Biochemist: Which surface of the target does this minibinder cover?

Structural biologist: The target is a bacterial arsenate reductase, and the binder lies across several of its loops and the beginning of a helix, mainly using its own first helix. All the structures and effects here are model predictions, untested by experiment.

Biochemist: The target sequence is: MAKLDWMYHRKNCQTCQKTDGYLERKGISVNTIVDCKKEPMTFPEAKSLLKGVKKLYATKGTKVVEVDMASKPADPELISLMIGPSGKLRAPTIKNGDVLVIGFNEDMYGKALAGKK

The starting binder is: SINLAGYSKADLEQFAEDNIDSLEKIFGGKKDEEEISKSKVSPEDLAKVKKNLRNLKAALPYLEADPDPNKNLIKMVKRWIKIAEKVIKFNQ

Modelled complex:
Amino acid sequence: MAKLDWMYHRKNCQTCQKTDGYLERKGISVNTIVDCKKEPMTFPEAKSLLKGVKKLYATKGTKVVEVDMASKPADPELISLMIGPSGKLRAPTIKNGDVLVIGFNEDMYGKALAGKK
Amino acid sequence: SINLAGYSKADLEQFAEDNIDSLEKIFGGKKDEEEISKSKVSPEDLAKVKKNLRNLKAALPYLEADPDPNKNLIKMVKRWIKIAEKVIKFNQ
């Protein structure tokens, strides 16, 4: 049974429920789940999630953006991918190993979370 | 005057819920809309209520225009818009 390290989750969010359904169908569990209502994260706090991250996947509109962190993306680029209009980390967000995955897209999850055990 | 164009459904829903959470935090455990509507609030909290109201009003047309609308969230947004307007009027 594969286990993911960390997830940022919002109850009563249809998109977070799609993540929940995906993980259930794949038999994937999560070690630590943070409720975004109880622990909102602004950009300085959210930037700490990038520690040790080599690859970032994020939904942007209908597209998926992939960022190699070796390129050292600037803060405005990171904000545009990680932060919603309330100035807080987007939910759902998954951190697993050296990968950070922001938003929900089934193909993105398949690529970013594939082969993790 | 926040620009919400281009944000995803999930981001817009999170935005609306964050503003509702702010309002719920200000009014604590009060459950009765009439009790909330007649609440005196500090100048700091009143400024937050005004900001939350502006944000919810900005989000509502985007939430309603979604091809698969989150009807429960839209109901909550409309409810809080009405309450926030009454709170602001009561605290004038």

Each variant is compared with the best design so far, the reference. What does the binder swap Y7A do?

Structural biologist: Y7, in the binder's opening loop, rests against target G84 and P85. With alanine, predicted affinity falls. A7 only grazes P85, and although binder K9 now leans on target Q14, losing the ring's cover over the proline probably matters more.

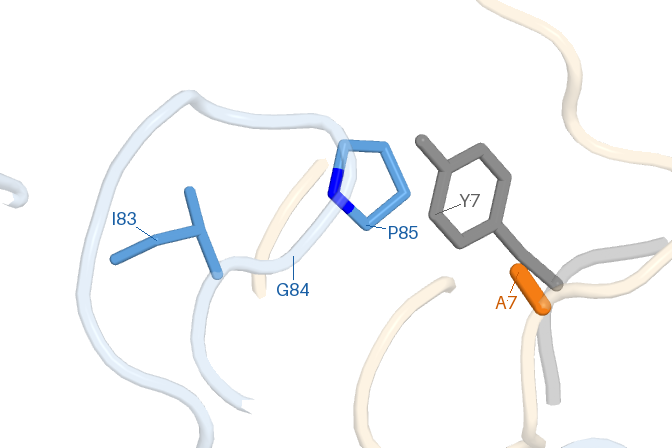
Y7A beside target I83, G84 and P85, with the old side chain gray, the new one orange and target residues blue. Here and below, any dashes link polar atoms that lie close in one sampled model; only those that persist from model to model count as bonds in the text.

Biochemist: And Y7Q, at the same spot?

Structural biologist: Predicted affinity falls here too. Glutamine reaches target P85 but not G84. Both replacements suggest that a broad aromatic face suits this patch better than a small or polar side chain.

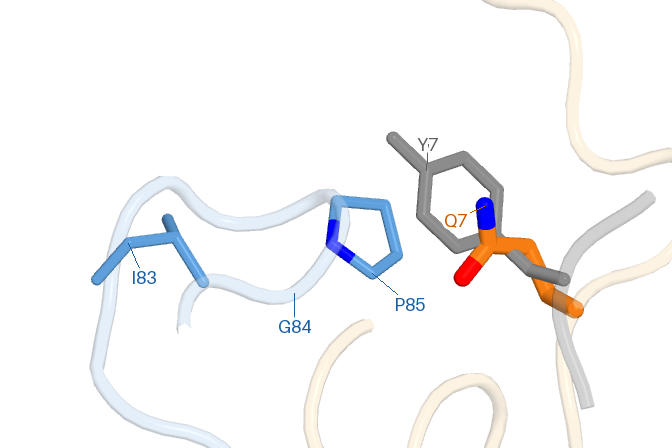
Y7Q with target I83, G84 and P85.

Biochemist: What about S39A?

Structural biologist: S39 is in a binder loop with no lasting target contact. Predicted affinity is essentially unchanged, and alanine makes no contact either, so the reference stays.

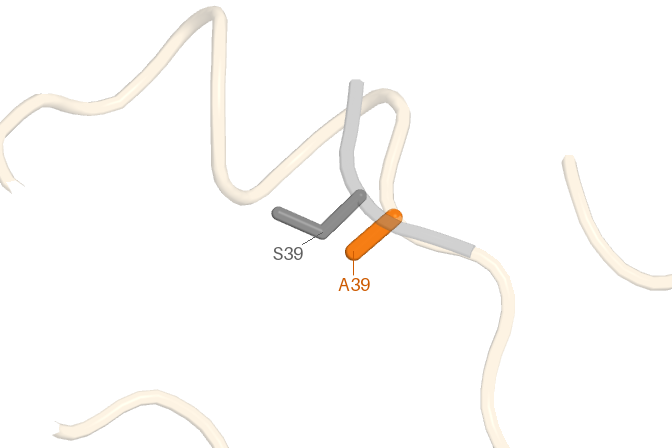
S39A, with no target residue near enough to draw.

Biochemist: How does K25R fare?

Structural biologist: K25, on the first helix, has no settled partner on the target. The swap raises predicted affinity and becomes the reference. R25 hydrogen-bonds to the backbone of target K37, probably helped by arginine's longer reach and branched tip. Binder Q14 also settles against target A91, while binder K9, D11 and Q14 give up some contact with target Q14, R90 and R10, respectively.

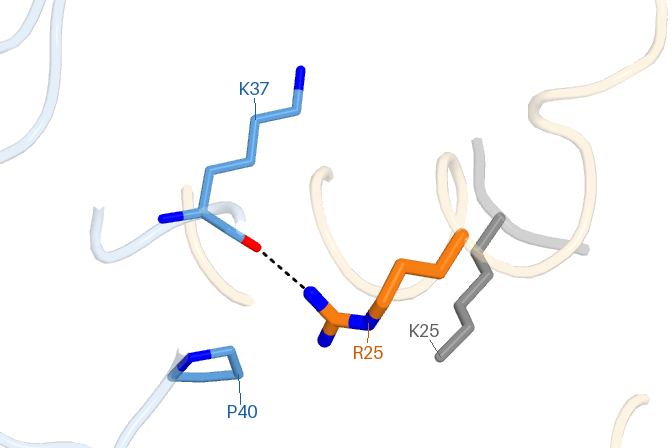
K25R with target K37 and P40.

Biochemist: With R25 carried forward, what does D18N do?

Structural biologist: D18, midway along that helix, forms a salt bridge with target R10, hydrogen-bonds to S86 and sits against S86 and K88. Predicted affinity falls sharply. Asparagine hydrogen-bonds to both R10 and S86, but the salt bridge and K88 contact are gone. Since the shape is so similar, the missing charge is the likely cause.

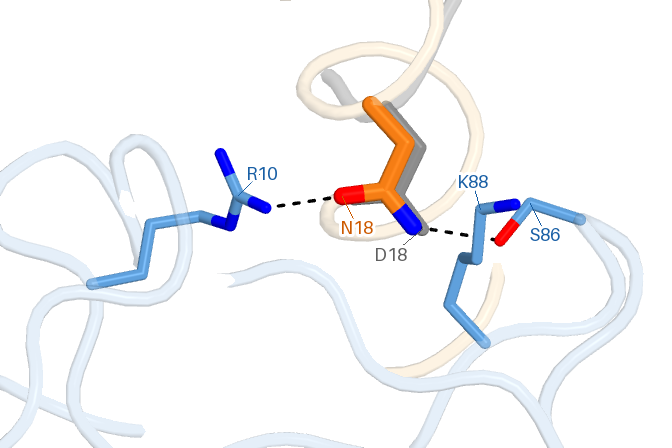
D18N with target R10, S86 and K88.

Biochemist: What happens with A10N?

Structural biologist: Binder A10, early in the first helix, nestles against target T15. This variant's predicted affinity falls. Asparagine keeps that contact and hydrogen-bonds to the backbone of target A91, but binder Q14 stops packing against A91. The larger side chain may disturb its neighbour's fit.

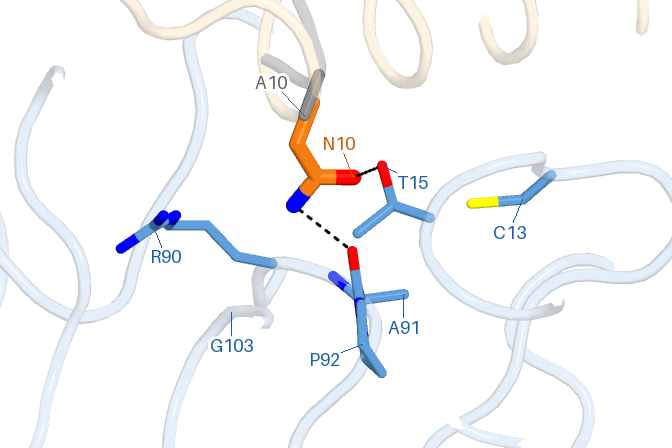
A10N with target C13, T15, R90 and A91.

Biochemist: And L4Q?

Structural biologist: L4, in the opening loop, lies against target P85. The result is a large fall in predicted affinity. Glutamine makes no stable contact, binder G6 forms a backbone hydrogen bond with target G61, and binder R25 loses its bond to K37. Leucine probably anchors this loop through nonpolar contact with the proline ring.

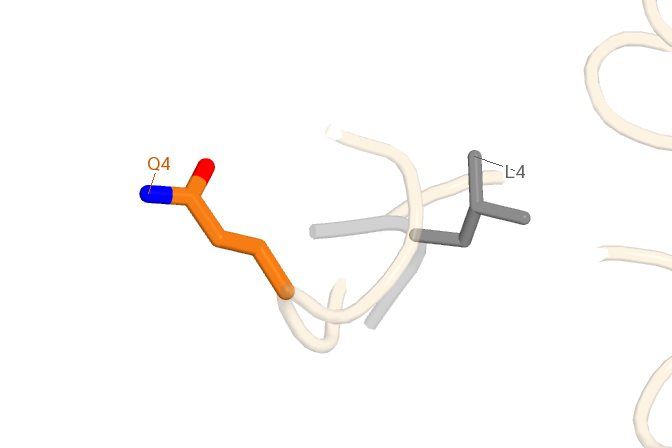
L4Q with the old binder laid onto the new pose and no target residue close enough to draw.

Biochemist: What about D11N?

Structural biologist: D11, on the first helix, makes a salt bridge with target R90. Predicted affinity falls steeply, and the variant cannot be placed on the target with any confidence. Its contacts are therefore unknown, though losing the charge opposite R90 is a plausible cause.

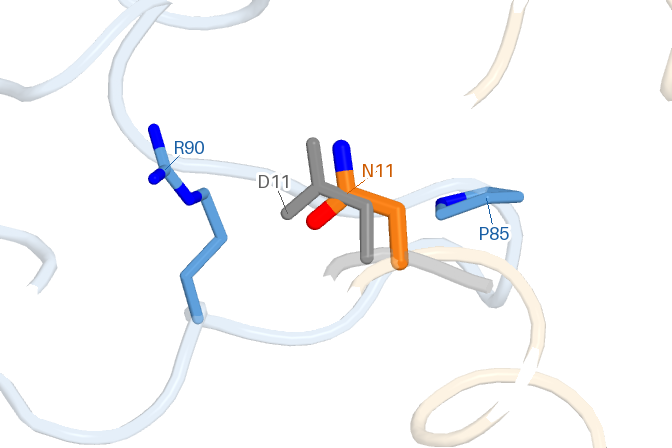
D11N with target P85 and R90.

Biochemist: How about the pair E17Q/K82R?

Structural biologist: E17, on the first helix, lies along target R10 and forms a salt bridge with it; K82, on the binder's fourth helix, has no regular target contact. Predicted affinity holds about level, so neither swap is kept. Q17 still lies along R10 and hydrogen-bonds to the backbone of target N12, while R82 stays clear. That bond may offset the lost bridge, but neither swap is assessed alone.

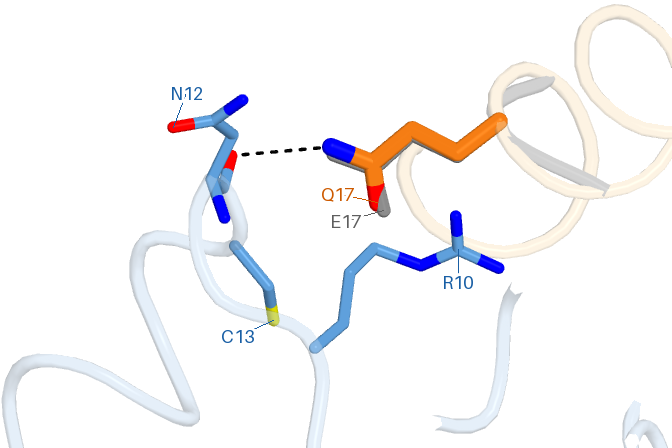
E17Q with target R10, N12 and C13.

Biochemist: What does D21S do?

Structural biologist: In the reference, binder D21 makes a salt bridge with target R10 and rests against K37. Serine brings a large fall in predicted affinity. It hardly reaches K37, the bridge disappears, and binder R25 loses its backbone partner. An acid seems well suited to the space between these basic residues.

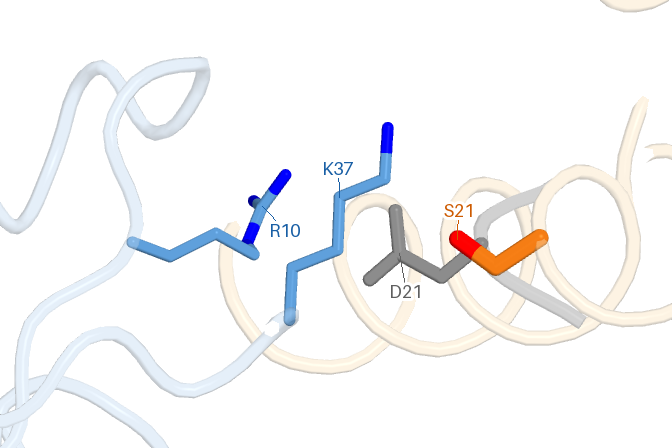
D21S with target R10 and K37.

Biochemist: And D18T?

Structural biologist: This replaces the aspartate that engages target R10, S86 and K88, and predicted affinity falls a long way. Threonine keeps only the packing against S86, and binder R25's bond to K37 goes too. As with asparagine, a neutral polar group apparently cannot stand in for the charge.

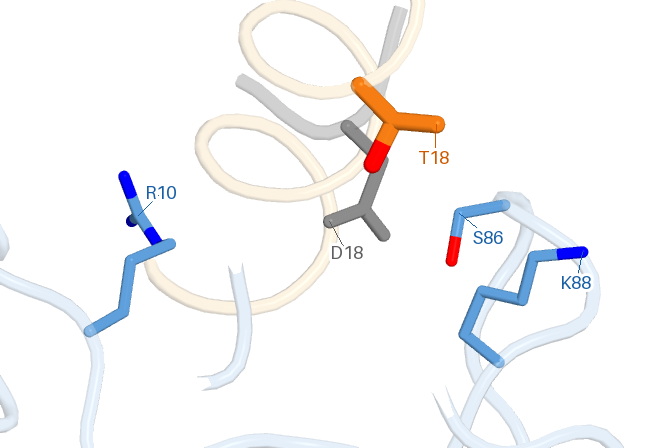
D18T with target R10, S86 and K88.

Biochemist: How does K9R compare with the reference?

Structural biologist: K9, near the start of the first helix, just brushes target Q14. Predicted affinity falls with arginine. R9 hydrogen-bonds to that glutamine, and binder D11 packs against target R90, so the contacts don't explain the decline.

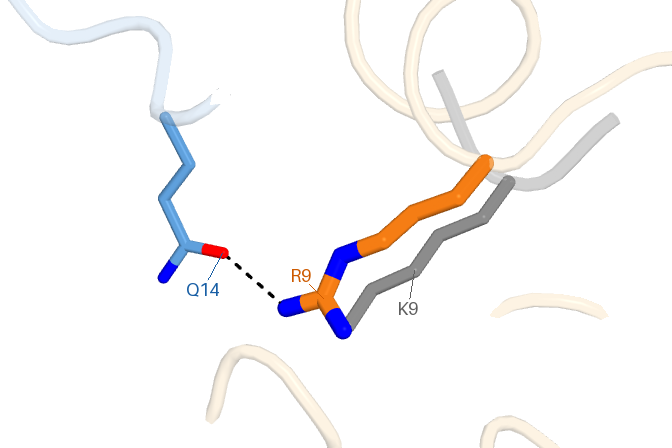
K9R with target Q14.

Biochemist: What about N70H?

Structural biologist: N70 comes from a later binder loop to rest against target Q14. The swap lowers predicted affinity. Histidine leaves that glutamine and only skims target N12, while binder Q14 loses its packing against A91. The rigid ring may fit this edge less well than the compact amide.

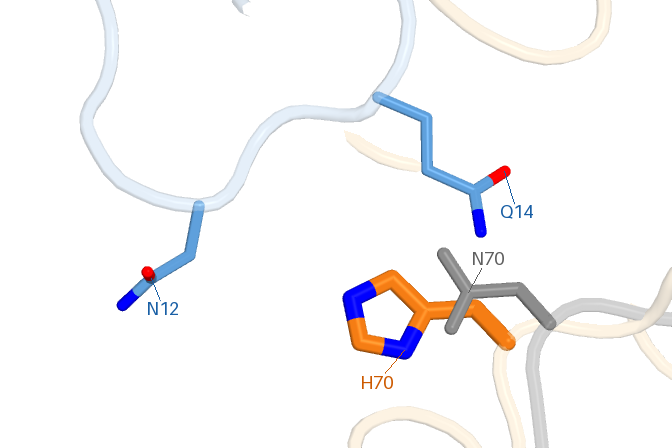
N70H with target N12 and Q14.

Biochemist: And N19F?

Structural biologist: N19, on the first helix, makes no persistent target contact. Predicted affinity falls. Phenylalanine does reach target S86, so this added contact offers no clear explanation; perhaps a bulky nonpolar ring is a poor match for that polar spot.

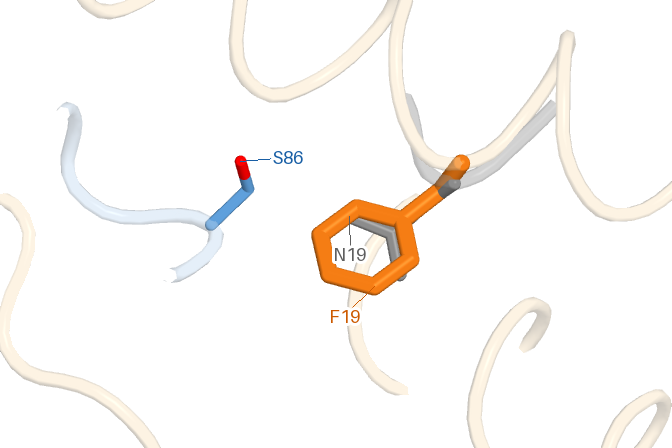
N19F with target S86.

Biochemist: What happens with D21R?

Structural biologist: The aspartate between target R10 and K37 becomes positive, and predicted affinity falls heavily. The binder shifts on the target, R21 scarcely meets K37, and binder E24 and R25 both lose their bonds to that residue. Beyond removing the R10 bridge, arginine probably adds repulsion.

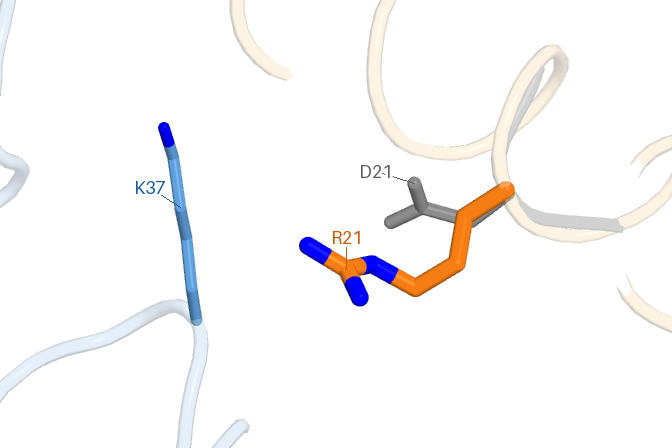
D21R with target K37, the old binder laid onto the new pose.

Biochemist: How does E13Q fare?

Structural biologist: E13, on the first helix, is only in glancing contact with target Q14. Predicted affinity rises, and this variant becomes the reference. Binder Q13 hydrogen-bonds to target Q14. An amide can both donate and accept hydrogen bonds, which may suit a neutral partner better than a carboxylate does.

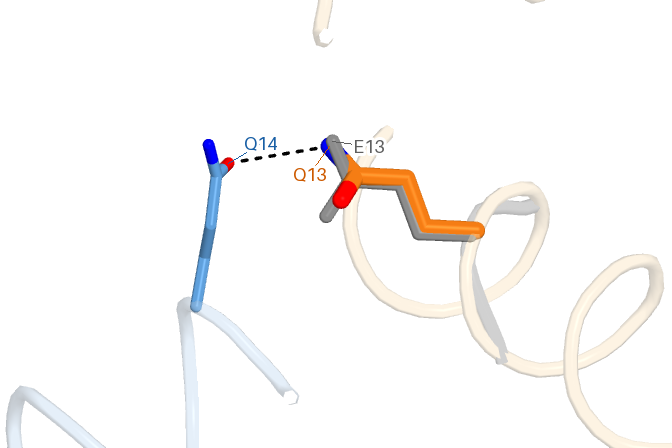
E13Q with target Q14.

Biochemist: With R25 and Q13 in place, what does E24R do?

Structural biologist: E24, late in the first helix, forms a salt bridge with target K37. Predicted affinity falls markedly. R24 puts a positive charge beside that lysine, so repulsion likely replaces attraction. The binder also loses the D21 bridge to target R10 and the Q13 bond to target Q14.

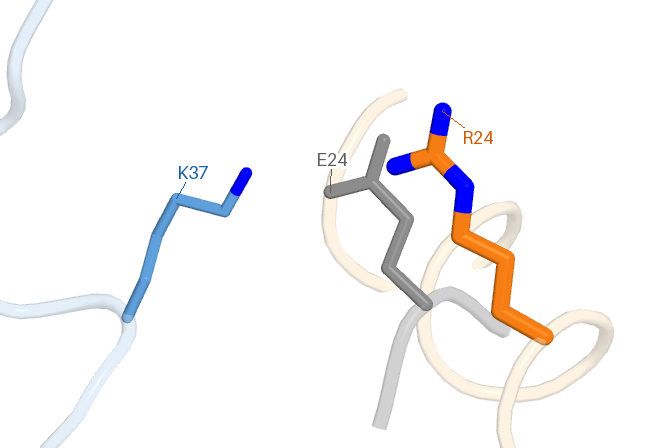
E24R with target K37.

Biochemist: And D21L?

Structural biologist: Again the starting point is the aspartate bridging to target R10 and touching K37. The fall in predicted affinity is large. Leucine finds no lasting contact, and the binder's E24 bridge and Q13 hydrogen bond disappear. Small, positive and nonpolar replacements all fare badly here, pointing to the negative charge as what matters.

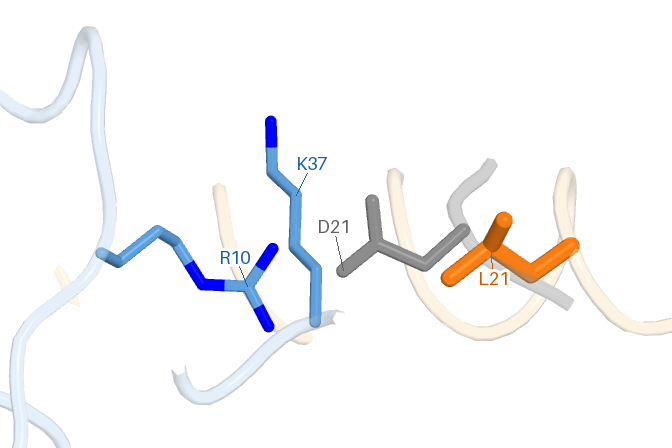
D21L with target R10 and K37.

Biochemist: What about S22D/N55D?

Structural biologist: Neither S22, on the binder's first helix, nor N55, on its third, holds a contact with the target. Together the swaps raise predicted affinity, giving a new reference. D22 forms a salt bridge with target K88, while D55 stays out of contact, and binder R25 now lies near K88's like charge. The new bridge is a plausible contributor, but the gain belongs to the pair, since neither swap appears alone.

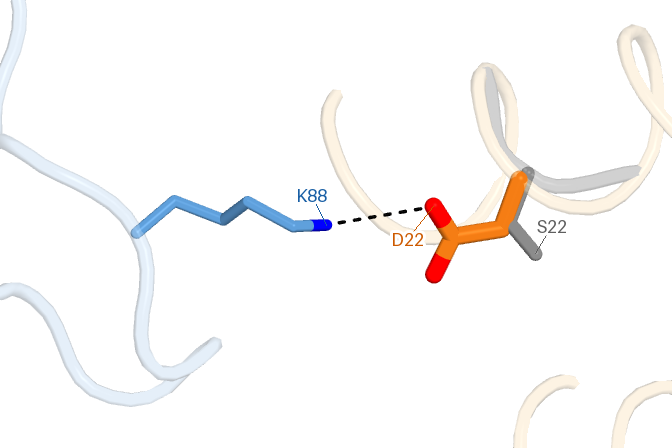
S22D with target K88.

Biochemist: Which design is best overall?

Structural biologist: That one, carrying E13Q/S22D/K25R/N55D. Its predicted affinity is far above the starting binder's, and its interface is modelled with confidence. Its sequence is: SINLAGYSKADLQQFAEDNIDDLERIFGGKKDEEEISKSKVSPEDLAKVKKNLRDLKAALPYLEADPDPNKNLIKMVKRWIKIAEKVIKFNQ

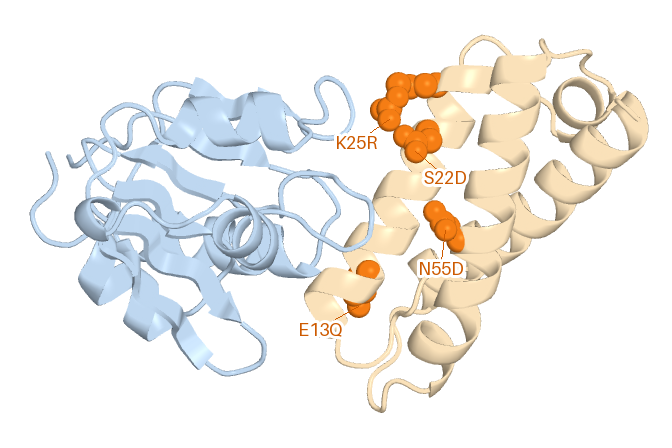
The final complex, with the target pale blue, the binder pale orange and side chains that differ from the start as orange spheres.

Biochemist: So what does this target want from a binder?

Structural biologist: Above all, the predictions favor a helix presenting acids to its basic residues: binder D11 to target R90, D18 and D21 to R10, and E24 to K37. Binder D22 adds a bridge to K88, with the caveat that it arrives alongside D55. E17 also pairs with R10, but seems more tolerant of change.

They also favor nonpolar cover for target P85, supplied by binder I2, L4, Y7 and F15, with leucine at 4 and the aromatic ring at 7 preferred over the replacements tried. Around the helix's edges, they favor a small residue at binder position 10, amides at 13 and 70 facing target Q14, and arginine at 25 reaching the K37 backbone. Binder Q14 bonds to the backbone of target L89 and A91, though no variant probes it.

The predictions argue against neutralizing binder D11, D18 or D21, placing positive charge at 21 or 24, and making position 4 polar. They also discourage adding bulk merely to gain a contact: A10N, K9R and N19F each make a new one, yet each lowers predicted affinity.